The target was a DNA-binding transcriptional regulator of the MarR family from Microbacteriaceae, possibly just one domain of it. Its site was a largely helical surface mixing aromatic, aliphatic and charged side chains, and the binder was a 117-residue nanobody. All structures and binding effects described here were computed, and none were measured.

Target sequence: MSESVDDWPLGRLLSMAARLVEHSWNDALEQRGLTHAGLIALHFLDAGPLNQTELARSARVENQTMSRTVERLEREGLVRREADPRDRRRQIVSRTEAGTAAWASTRDLEAELFPRLEHPDHLRAQLIEIIHRSSEGRW

Starting nanobody: QVQLQESGGGLVQPGGSLRLSCAASGSTFFIYDMGWYRQAPGKQRELVAAITSGGSTDYADSVKGRFTISRDNAKNTVYLQMNSLKPEDTAVYYCTALFTPFLYGYWGQGTQVTVSS

The two are predicted to dock like this:
């Protein structure tokens, strides 16, 4: 199949470009032992420990998903789990020093990974216009 | 960088009302999912209310029917209207913002709410 991206409508081009950039960002997270869900969990833990059920609710994922996420983060040394003294059937999750550093390391990652473009200011202006027009519901 | 500043906390009697505000710096407020958390001394922080960038809301069971979260994108502000306050609502209330693509997340510094006679 020989369909060229040069022939794609702007909406398709935008969708594909966003997916490829996010894929590169997710790959960089994986190299750091993180997943998308793991980074969301580290965000909510920034303000202090949470039990695992509350963490799942905050991240809007099911308990099973958060359990797997926390297990991975713990394996990577980014969080630790302790029994909740008020309800021993629950786990309290807290961010380690390494988890804090891992969260911090992602703050500039998007900018480092974004492709270098010939005319970035033109693209920036058009993307901002698209965002504003599309979020205002101009139909 | 988004900075969040809470205001509107204070001392109130049981049964009273308060309205918390969280003002966001920057021009991109409308893309964030926003939320309110609270933490009493010696207790775990808990979700109080959340509102997505699209306006969908969620509430903790303990505040449902008494608290209302809302947002004003023109003013870059999220609000928490707290009615029928009880002593157990006493806590520091924190605002949070999350943008899930590339996972930009921020917390405010907190505002104290005290419900006491």
């Amino acid at each position: 199949m020989s369909e060229s991206v040069d022939d794609w409508p702007l909406g398709r081009l935008l969708s594909m470009a966003a997916r490829l950039v996010e894929h590169s960002w997710n790959d960089a997270l994986e190299q750091r032992g993180l997943t998308h869900a793991g980074l969301i969990a580290l965000h909510f833990l920034d303000a202090g420990p949470l039990n695992q059920t509350e963490l799942a609710r905050s991240a809007r994922v099911e308990n099973q998903t958060m359990s797997r996420t926390v297990e991975r983060l713990e394996r990577e040394g980014l969080v630790r789990r302790e029994a909740d003294p008020r309800d021993r059937r629950r786990q309290i999750v807290s961010r380690t020093e390494a988890g804090t550093a891992a969260w911090a390391s992602t703050r500039d990652l998007e900018a480092e990974l974004f492709p270098r473009l010939e005319h970035p200011d033109h693209l920036r202006a058009q993307l901002i216009e698209i965002i504003h027009r599309s979020s205002e519901g101009r139909w | 960088q988004v900075q969040l500043q809470e205001s509107g906390g204070g001392l109130v009697q049981p049964g009273g009302s308060l309205r918390l505000s969280c003002a966001a710096s920057g021009s991109t407020f409308f893309i964030y999912d926003m939320g309110w958390y609270r933490q009493a001394p010696g207790k775990q922080r808990e979700l109080v209310a959340a509102i997505t960038s699209g306006g969908s809301t969620d509430y903790a069971d303990s505040v449902k029917g008494r608290f209302t979260i809302s947002r004003d994108n023109a003013k870059n502000t999220v609000y928490l209207q707290m009615n029928s306050l009880k002593p157990e609502d006493t806590a520091v209330y924190y605002c949070t913002a999350l943008f899930t693509p590339f996972l930009y997340g921020y917390w405010g510094q907190g505002t104290q709410v005290t419900v006491s006679s």

Numbering runs sequentially along each chain, with no antibody scheme applied. In the starting model, the binder's CDR3 lay against target W25, H36, I40, H43, F44 and E110. Its framework met the target's stretch from F44 to S58, CDR2 reached target R57, and CDR1 touched target I131 and S135. This was the first working design.

The first candidate swapped F to Q at position 30 in CDR1, where the ring had packed against target I131 and S135. It ranked worse and was set aside. No reliable pose emerged, so I can only infer that a polar amide was a poor substitute beside the isoleucine.

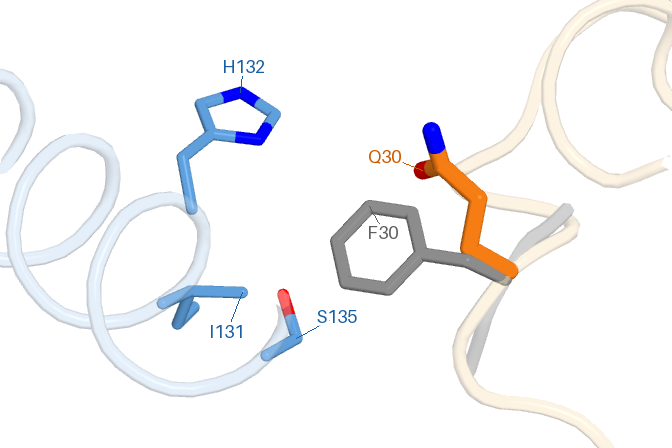
F to Q at position 30, laid onto the earlier design's pose near target I131, H132 and S135, with the old side chain gray, the new one orange and target residues blue. Throughout, dashed lines are the polar contacts of just the one model drawn; the discussion ignores those that don't recur across predictions.

Next came Y to G at position 104 in CDR3, removing a tyrosine that hydrogen-bonded to target E110. This candidate scored below the working design, and its placement on the target was uncertain. Glycine offers no side chain to bond with and loosens a loop, and either could have mattered.

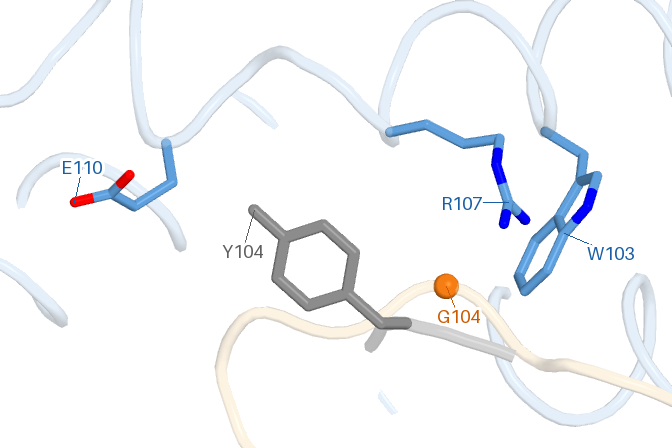
Y to G at position 104, with target W103, R107 and E110.

Binder Y106, also in CDR3, only grazed target H43 and R107. With Y to W at position 106, predicted affinity was essentially unchanged, and tyrosine stayed. The indole merely brushed H43. Elsewhere, small gains such as binder T100 against target H36 came with the loss of hydrogen bonds from binder T96 and W107 to target H43, so the changes may have cancelled.

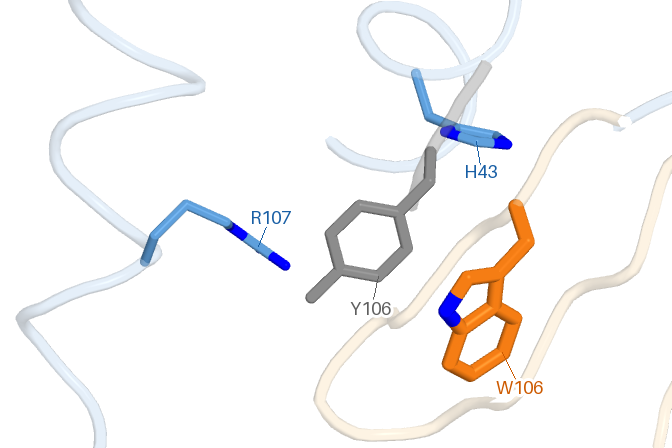
Y to W at position 106, with target H43 and R107.

The swap of L to S at position 103 changed a CDR3 residue that packed against target H36, L39 and I40. The candidate outperformed the working design in silico and replaced it. Serine kept those contacts and added a hydrogen bond to H36, while binder F102 gained a backbone hydrogen bond to target W25 and binder Y104 settled against W25 and E110. A small hydroxyl probably satisfied the histidine while letting the loop sit closer.

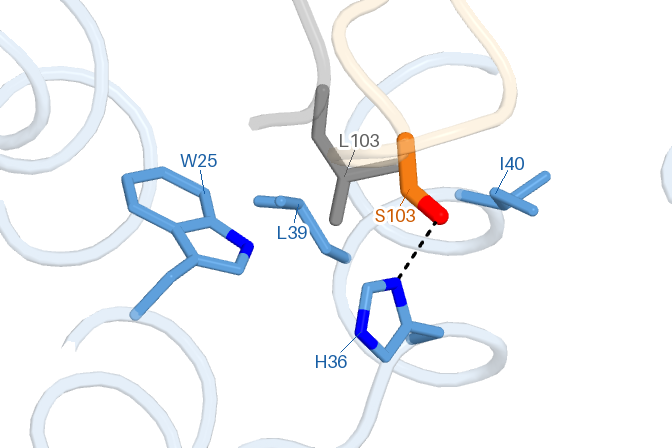
L to S at position 103, with target W25, H36, L39 and I40.

On that background came Y to Q at position 104, where the tyrosine now leaned on target W25 and E110 and still hydrogen-bonded to the latter. Predicted affinity increased, and glutamine was carried forward. It gave up E110 but stayed against W25, and formed hydrogen bonds to target R107 and the backbone of T106. A slim, flexible amide seemed able to reach partners that the rigid ring could not and that glycine had no means of reaching.

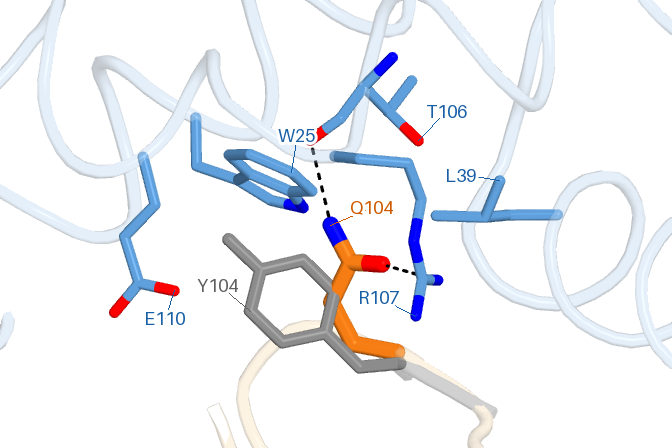
Y to Q at position 104, with target W25, L39, T106, R107 and E110.

In CDR1, S to A at position 27 altered a residue with no persistent contact to the target. The candidate ranked level with the working design and was not kept. Alanine made no lasting contact either, although binder Y106 now rested on target R107. The hydroxyl apparently contributed little.

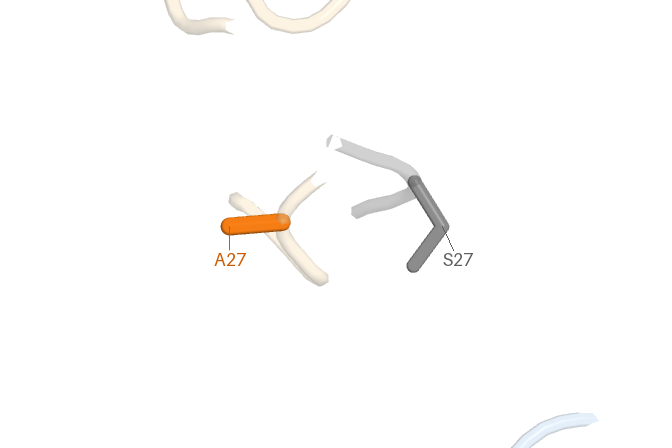
S to A at position 27, with the old binder laid onto the new pose and no target residue close enough to draw.

Then came S to Y at position 103, replacing the serine that hydrogen-bonded to target H36 and nestled against L39 and I40. This scored far below the working design, and the model could not settle on a pose. Tyrosine also carries a hydroxyl, but at the end of a large ring that probably had no room here.

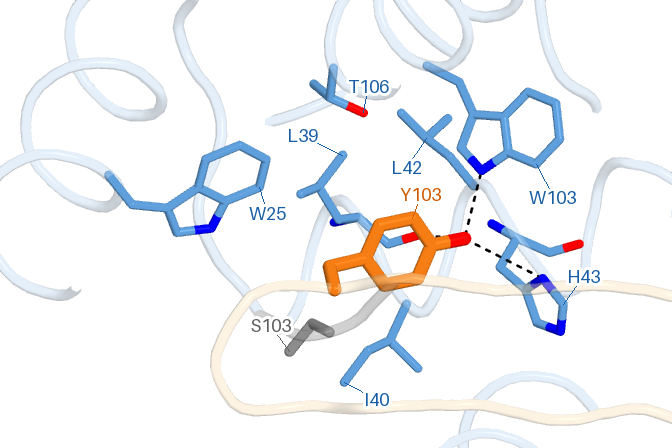
S to Y at position 103, with target W25, L39, I40, L42, H43, W103 and T106.

Binder G105 in CDR3 made a backbone hydrogen bond to target R107. The swap of G to H at position 105 brought a steep decrease in predicted affinity. There was no trustworthy pose to inspect. An imidazole may have crowded the interface, or the loop may have needed a backbone conformation that glycine adopts most easily.

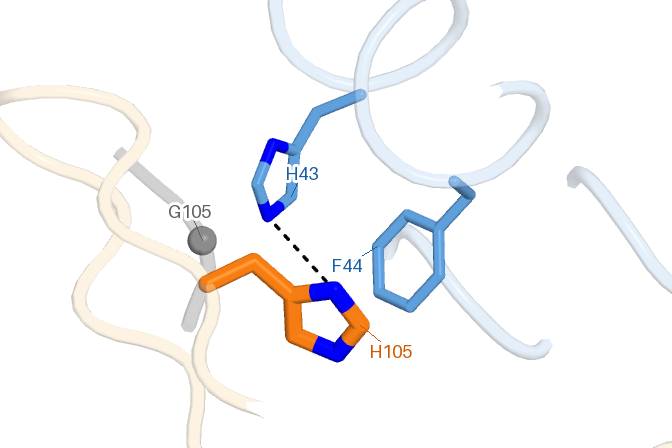
G to H at position 105, with target H43 and F44.

In CDR2, A to Y at position 50 enlarged a side chain that had only just reached target R60. The candidate ranked better and became the working design. The tyrosine packed against R60, while binder T52 lost its contact there, and binder K64 no longer sat near the like charge of target R57. Binder F30 also regained target I131, and binder Y37 moved its hydrogen bond to the backbone of target S58. Aromatic rings pair well with arginine's flat, charged end, which plausibly explains the gain, though the other shifts may have helped.

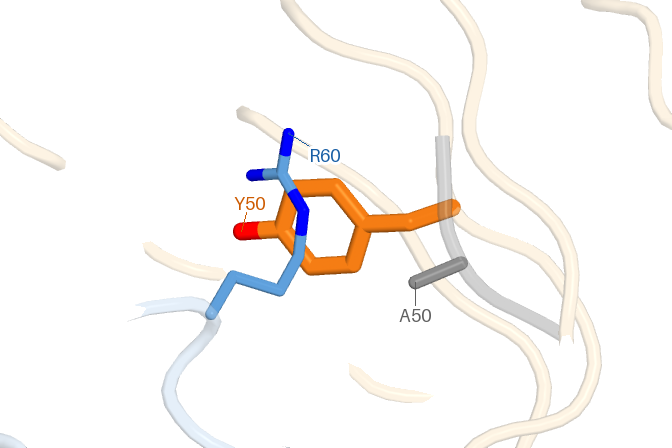
A to Y at position 50, with target R60.

The next swap, F to R at position 102, concerned a CDR3 ring that lay against target E22, W25 and E110, with its backbone hydrogen-bonded to W25. It underperformed by a wide margin in silico. Arginine formed a salt bridge with E110 and still touched W25, but the E22 contact and the backbone bond were gone. The acidic neighbours made a positive charge look reasonable, yet an exposed ion pair apparently could not replace the ring's fit.

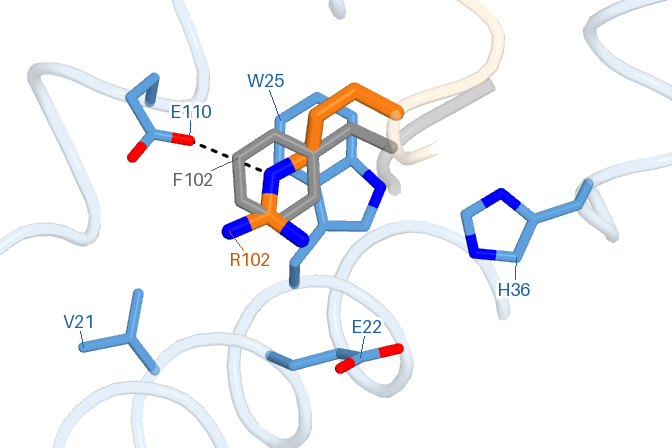
F to R at position 102, with target V21, E22, W25, H36 and E110.

Binder F99 in CDR3 had only a glancing contact with target E110. With F to T at position 99, the candidate scored below the working design. Threonine made no sustained contact, binder L98 shifted from target I40 to H43 and F44, and binder F102 lost its backbone bond to target W25. The phenylalanine may therefore have mattered mainly for holding the loop in shape.

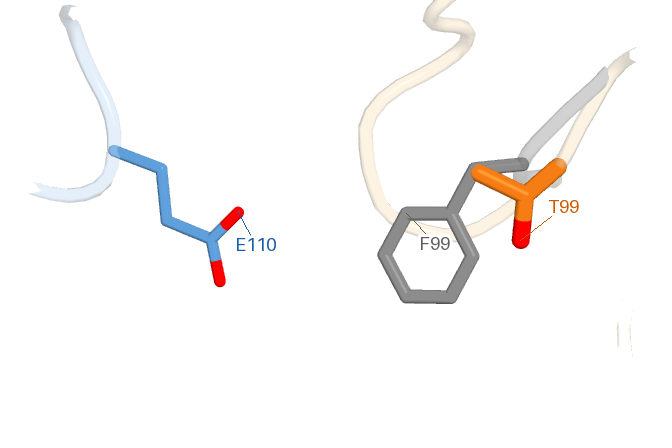
F to T at position 99, with target E110.

The swap of Q to W at position 104 replaced the glutamine that rested on target W25 and hydrogen-bonded to the backbone of T106. Predicted affinity decreased sharply. Tryptophan packed against W25 and E110, much as tyrosine had, but made no bond to T106. Taken with the glycine and tyrosine results, this suggested that a well-placed polar group was worth more here than aromatic surface.

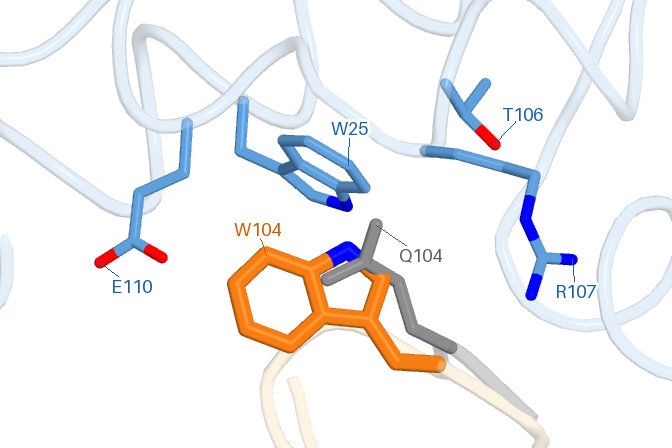
Q to W at position 104, with target W25, T106, R107 and E110.

With S to L at position 103, the original leucine returned in place of the serine that hydrogen-bonded to target H36 and touched I40. The candidate ranked far worse. Leucine packed against H36, L39 and I40 but could not make the hydrogen bond, and in the framework binder Q44 lost a bond to target N51 and its contact with E54. Serine's advantage thus held alongside Q104 and Y50, perhaps because it affected how the whole nanobody was seated.

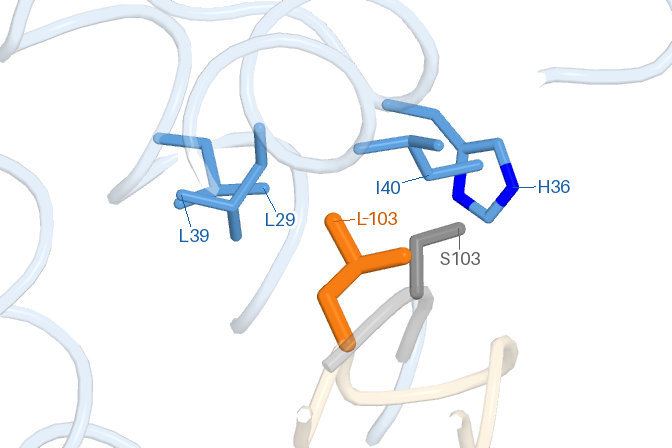
S to L at position 103, with target L29, H36, L39 and I40.

Binder P101 in CDR3 lightly brushed target E22 and H36. The candidate with P to L at position 101 underperformed the working design in silico. Leucine touched the same residues just as lightly, but binder F102 lost target E22 and its backbone bond to W25, and binder Q104 came off W25. Proline's constrained backbone probably kept these neighbours in position.

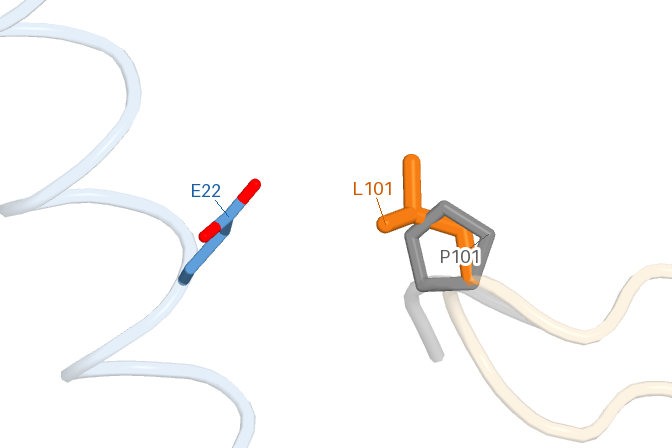
P to L at position 101, with target E22.

Another candidate carried S to K at position 103, again replacing the serine bonded to target H36 and packed on I40. Predicted affinity decreased. Lysine touched both residues but made no hydrogen bond to H36, and binder Q44 lost its bonds to target N51. It cost less than leucine or tyrosine had, perhaps because a flexible chain can bend away, but it did not reproduce serine's short polar contact.

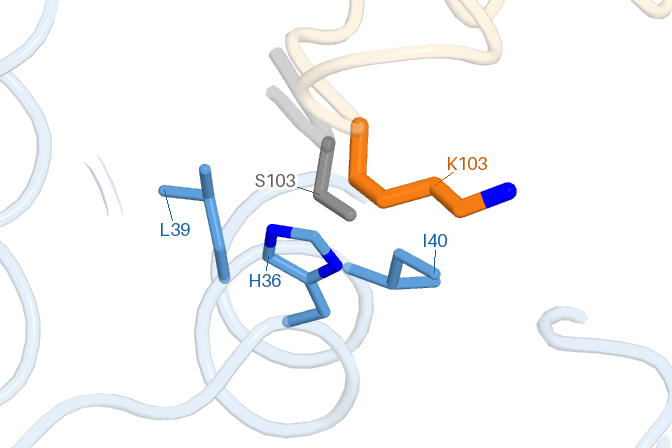
S to K at position 103, with target H36, L39 and I40.

In CDR2, G to L at position 54 added a side chain where there had been no regular contact with the target. The candidate scored about even with the working design, so glycine remained. Leucine only skimmed target R138 and W139 at the end of the chain, probably burying too little surface to matter.

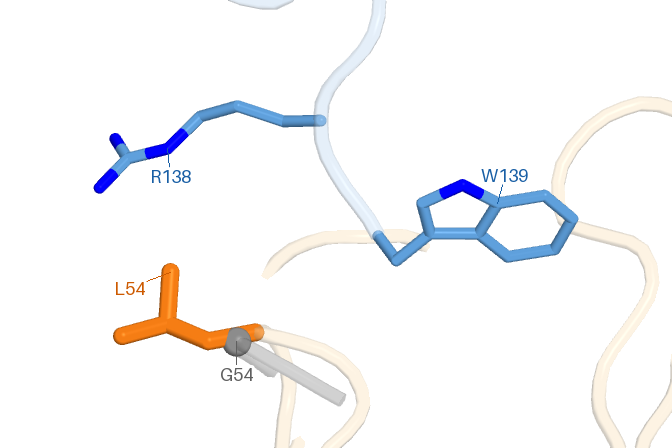
G to L at position 54, with target R138 and W139.

The swap of F to V at position 30 shrank a side chain that now packed against target I131, H132 and S135. The ranking hardly moved, and phenylalanine was retained. Valine only grazed S135, but neighbouring binder F29 took up the contact with I131, which may have compensated. The ring was thus dispensable in this background. Glutamine had been tried on the starting design, so its poorer showing could reflect either its polarity or that different context.

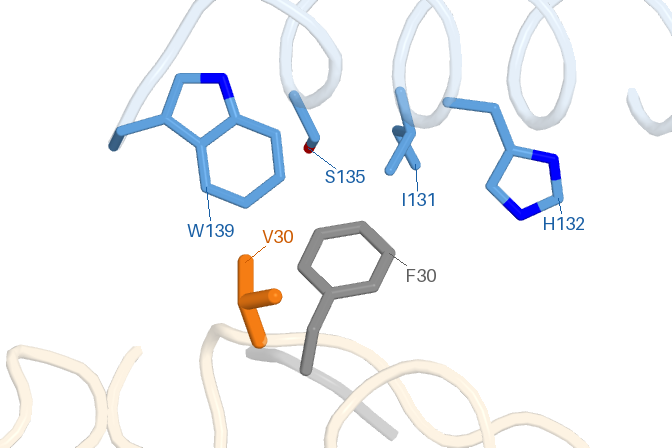
F to V at position 30, with target I131, H132, S135 and W139.

With D to N at position 58, CDR2 lost the charge of an aspartate that had paired with target R57 at the start and now formed a salt bridge with R60. The candidate scored far below the working design. Asparagine made only a faint contact with R57. Binder D33 took over a salt bridge with R60, but binder Q44 lost a bond to target N51 and its contact with E54. Since the swap barely changed the side chain's shape, a negative charge at this exact spot was probably what counted.

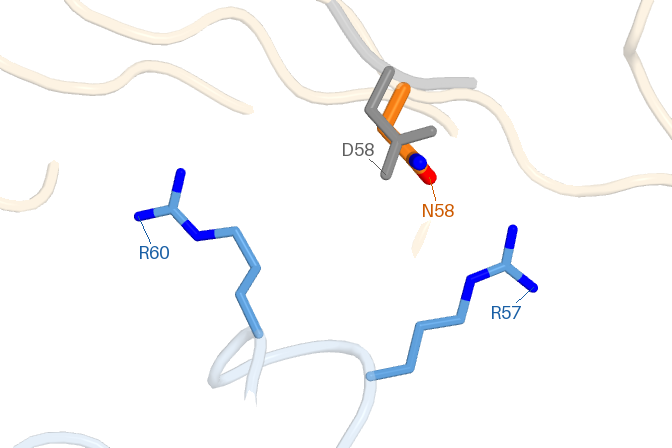
D to N at position 58, with target R57 and R60.

The best design overall combined L to S at position 103, Y to Q at position 104 and A to Y at position 50. It ranked far better than the starting nanobody, and its interface was predicted with confidence.

Final nanobody: QVQLQESGGGLVQPGGSLRLSCAASGSTFFIYDMGWYRQAPGKQRELVAYITSGGSTDYADSVKGRFTISRDNAKNTVYLQMNSLKPEDTAVYYCTALFTPFSQGYWGQGTQVTVSS

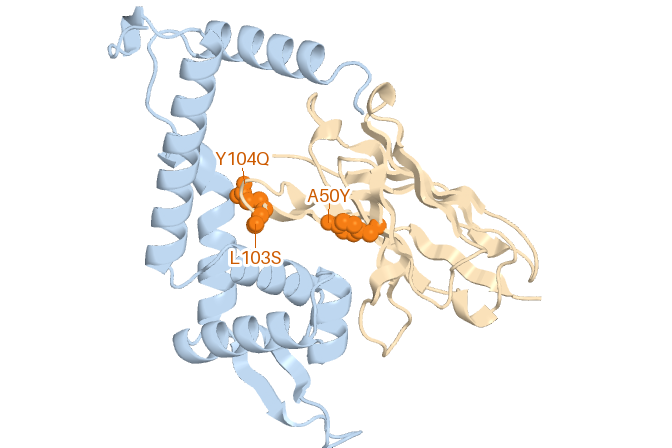
The whole final complex, with the target pale blue, the binder pale orange and the side chains that differ from the start as orange spheres.

Against this target, the predictions favored a closely fitted CDR3. That meant an aromatic ring at binder position 102 against target E22, W25 and E110, a small hydroxyl at 103 for target H36, and a slender amide at 104 for the backbone of target T106. They also favored keeping binder F99, P101 and G105, probably for the loop's shape. In CDR2, they preferred an aromatic at 50 and an acid at 58, both engaging target R60. Binder Y37, Q44, R45, T96, L98 and W107 supported the modelled interface along the target's stretch from I40 to S58, although none was varied. Binder positions 27, 54 and 106 tolerated the swaps tried without gain, and 30 accepted either hydrophobic residue. The changes to avoid, by these predictions, were larger side chains at 103 and 105, glycine or a bulky ring at 104, arginine at 102, glutamine at 30 and loss of the charge at 58.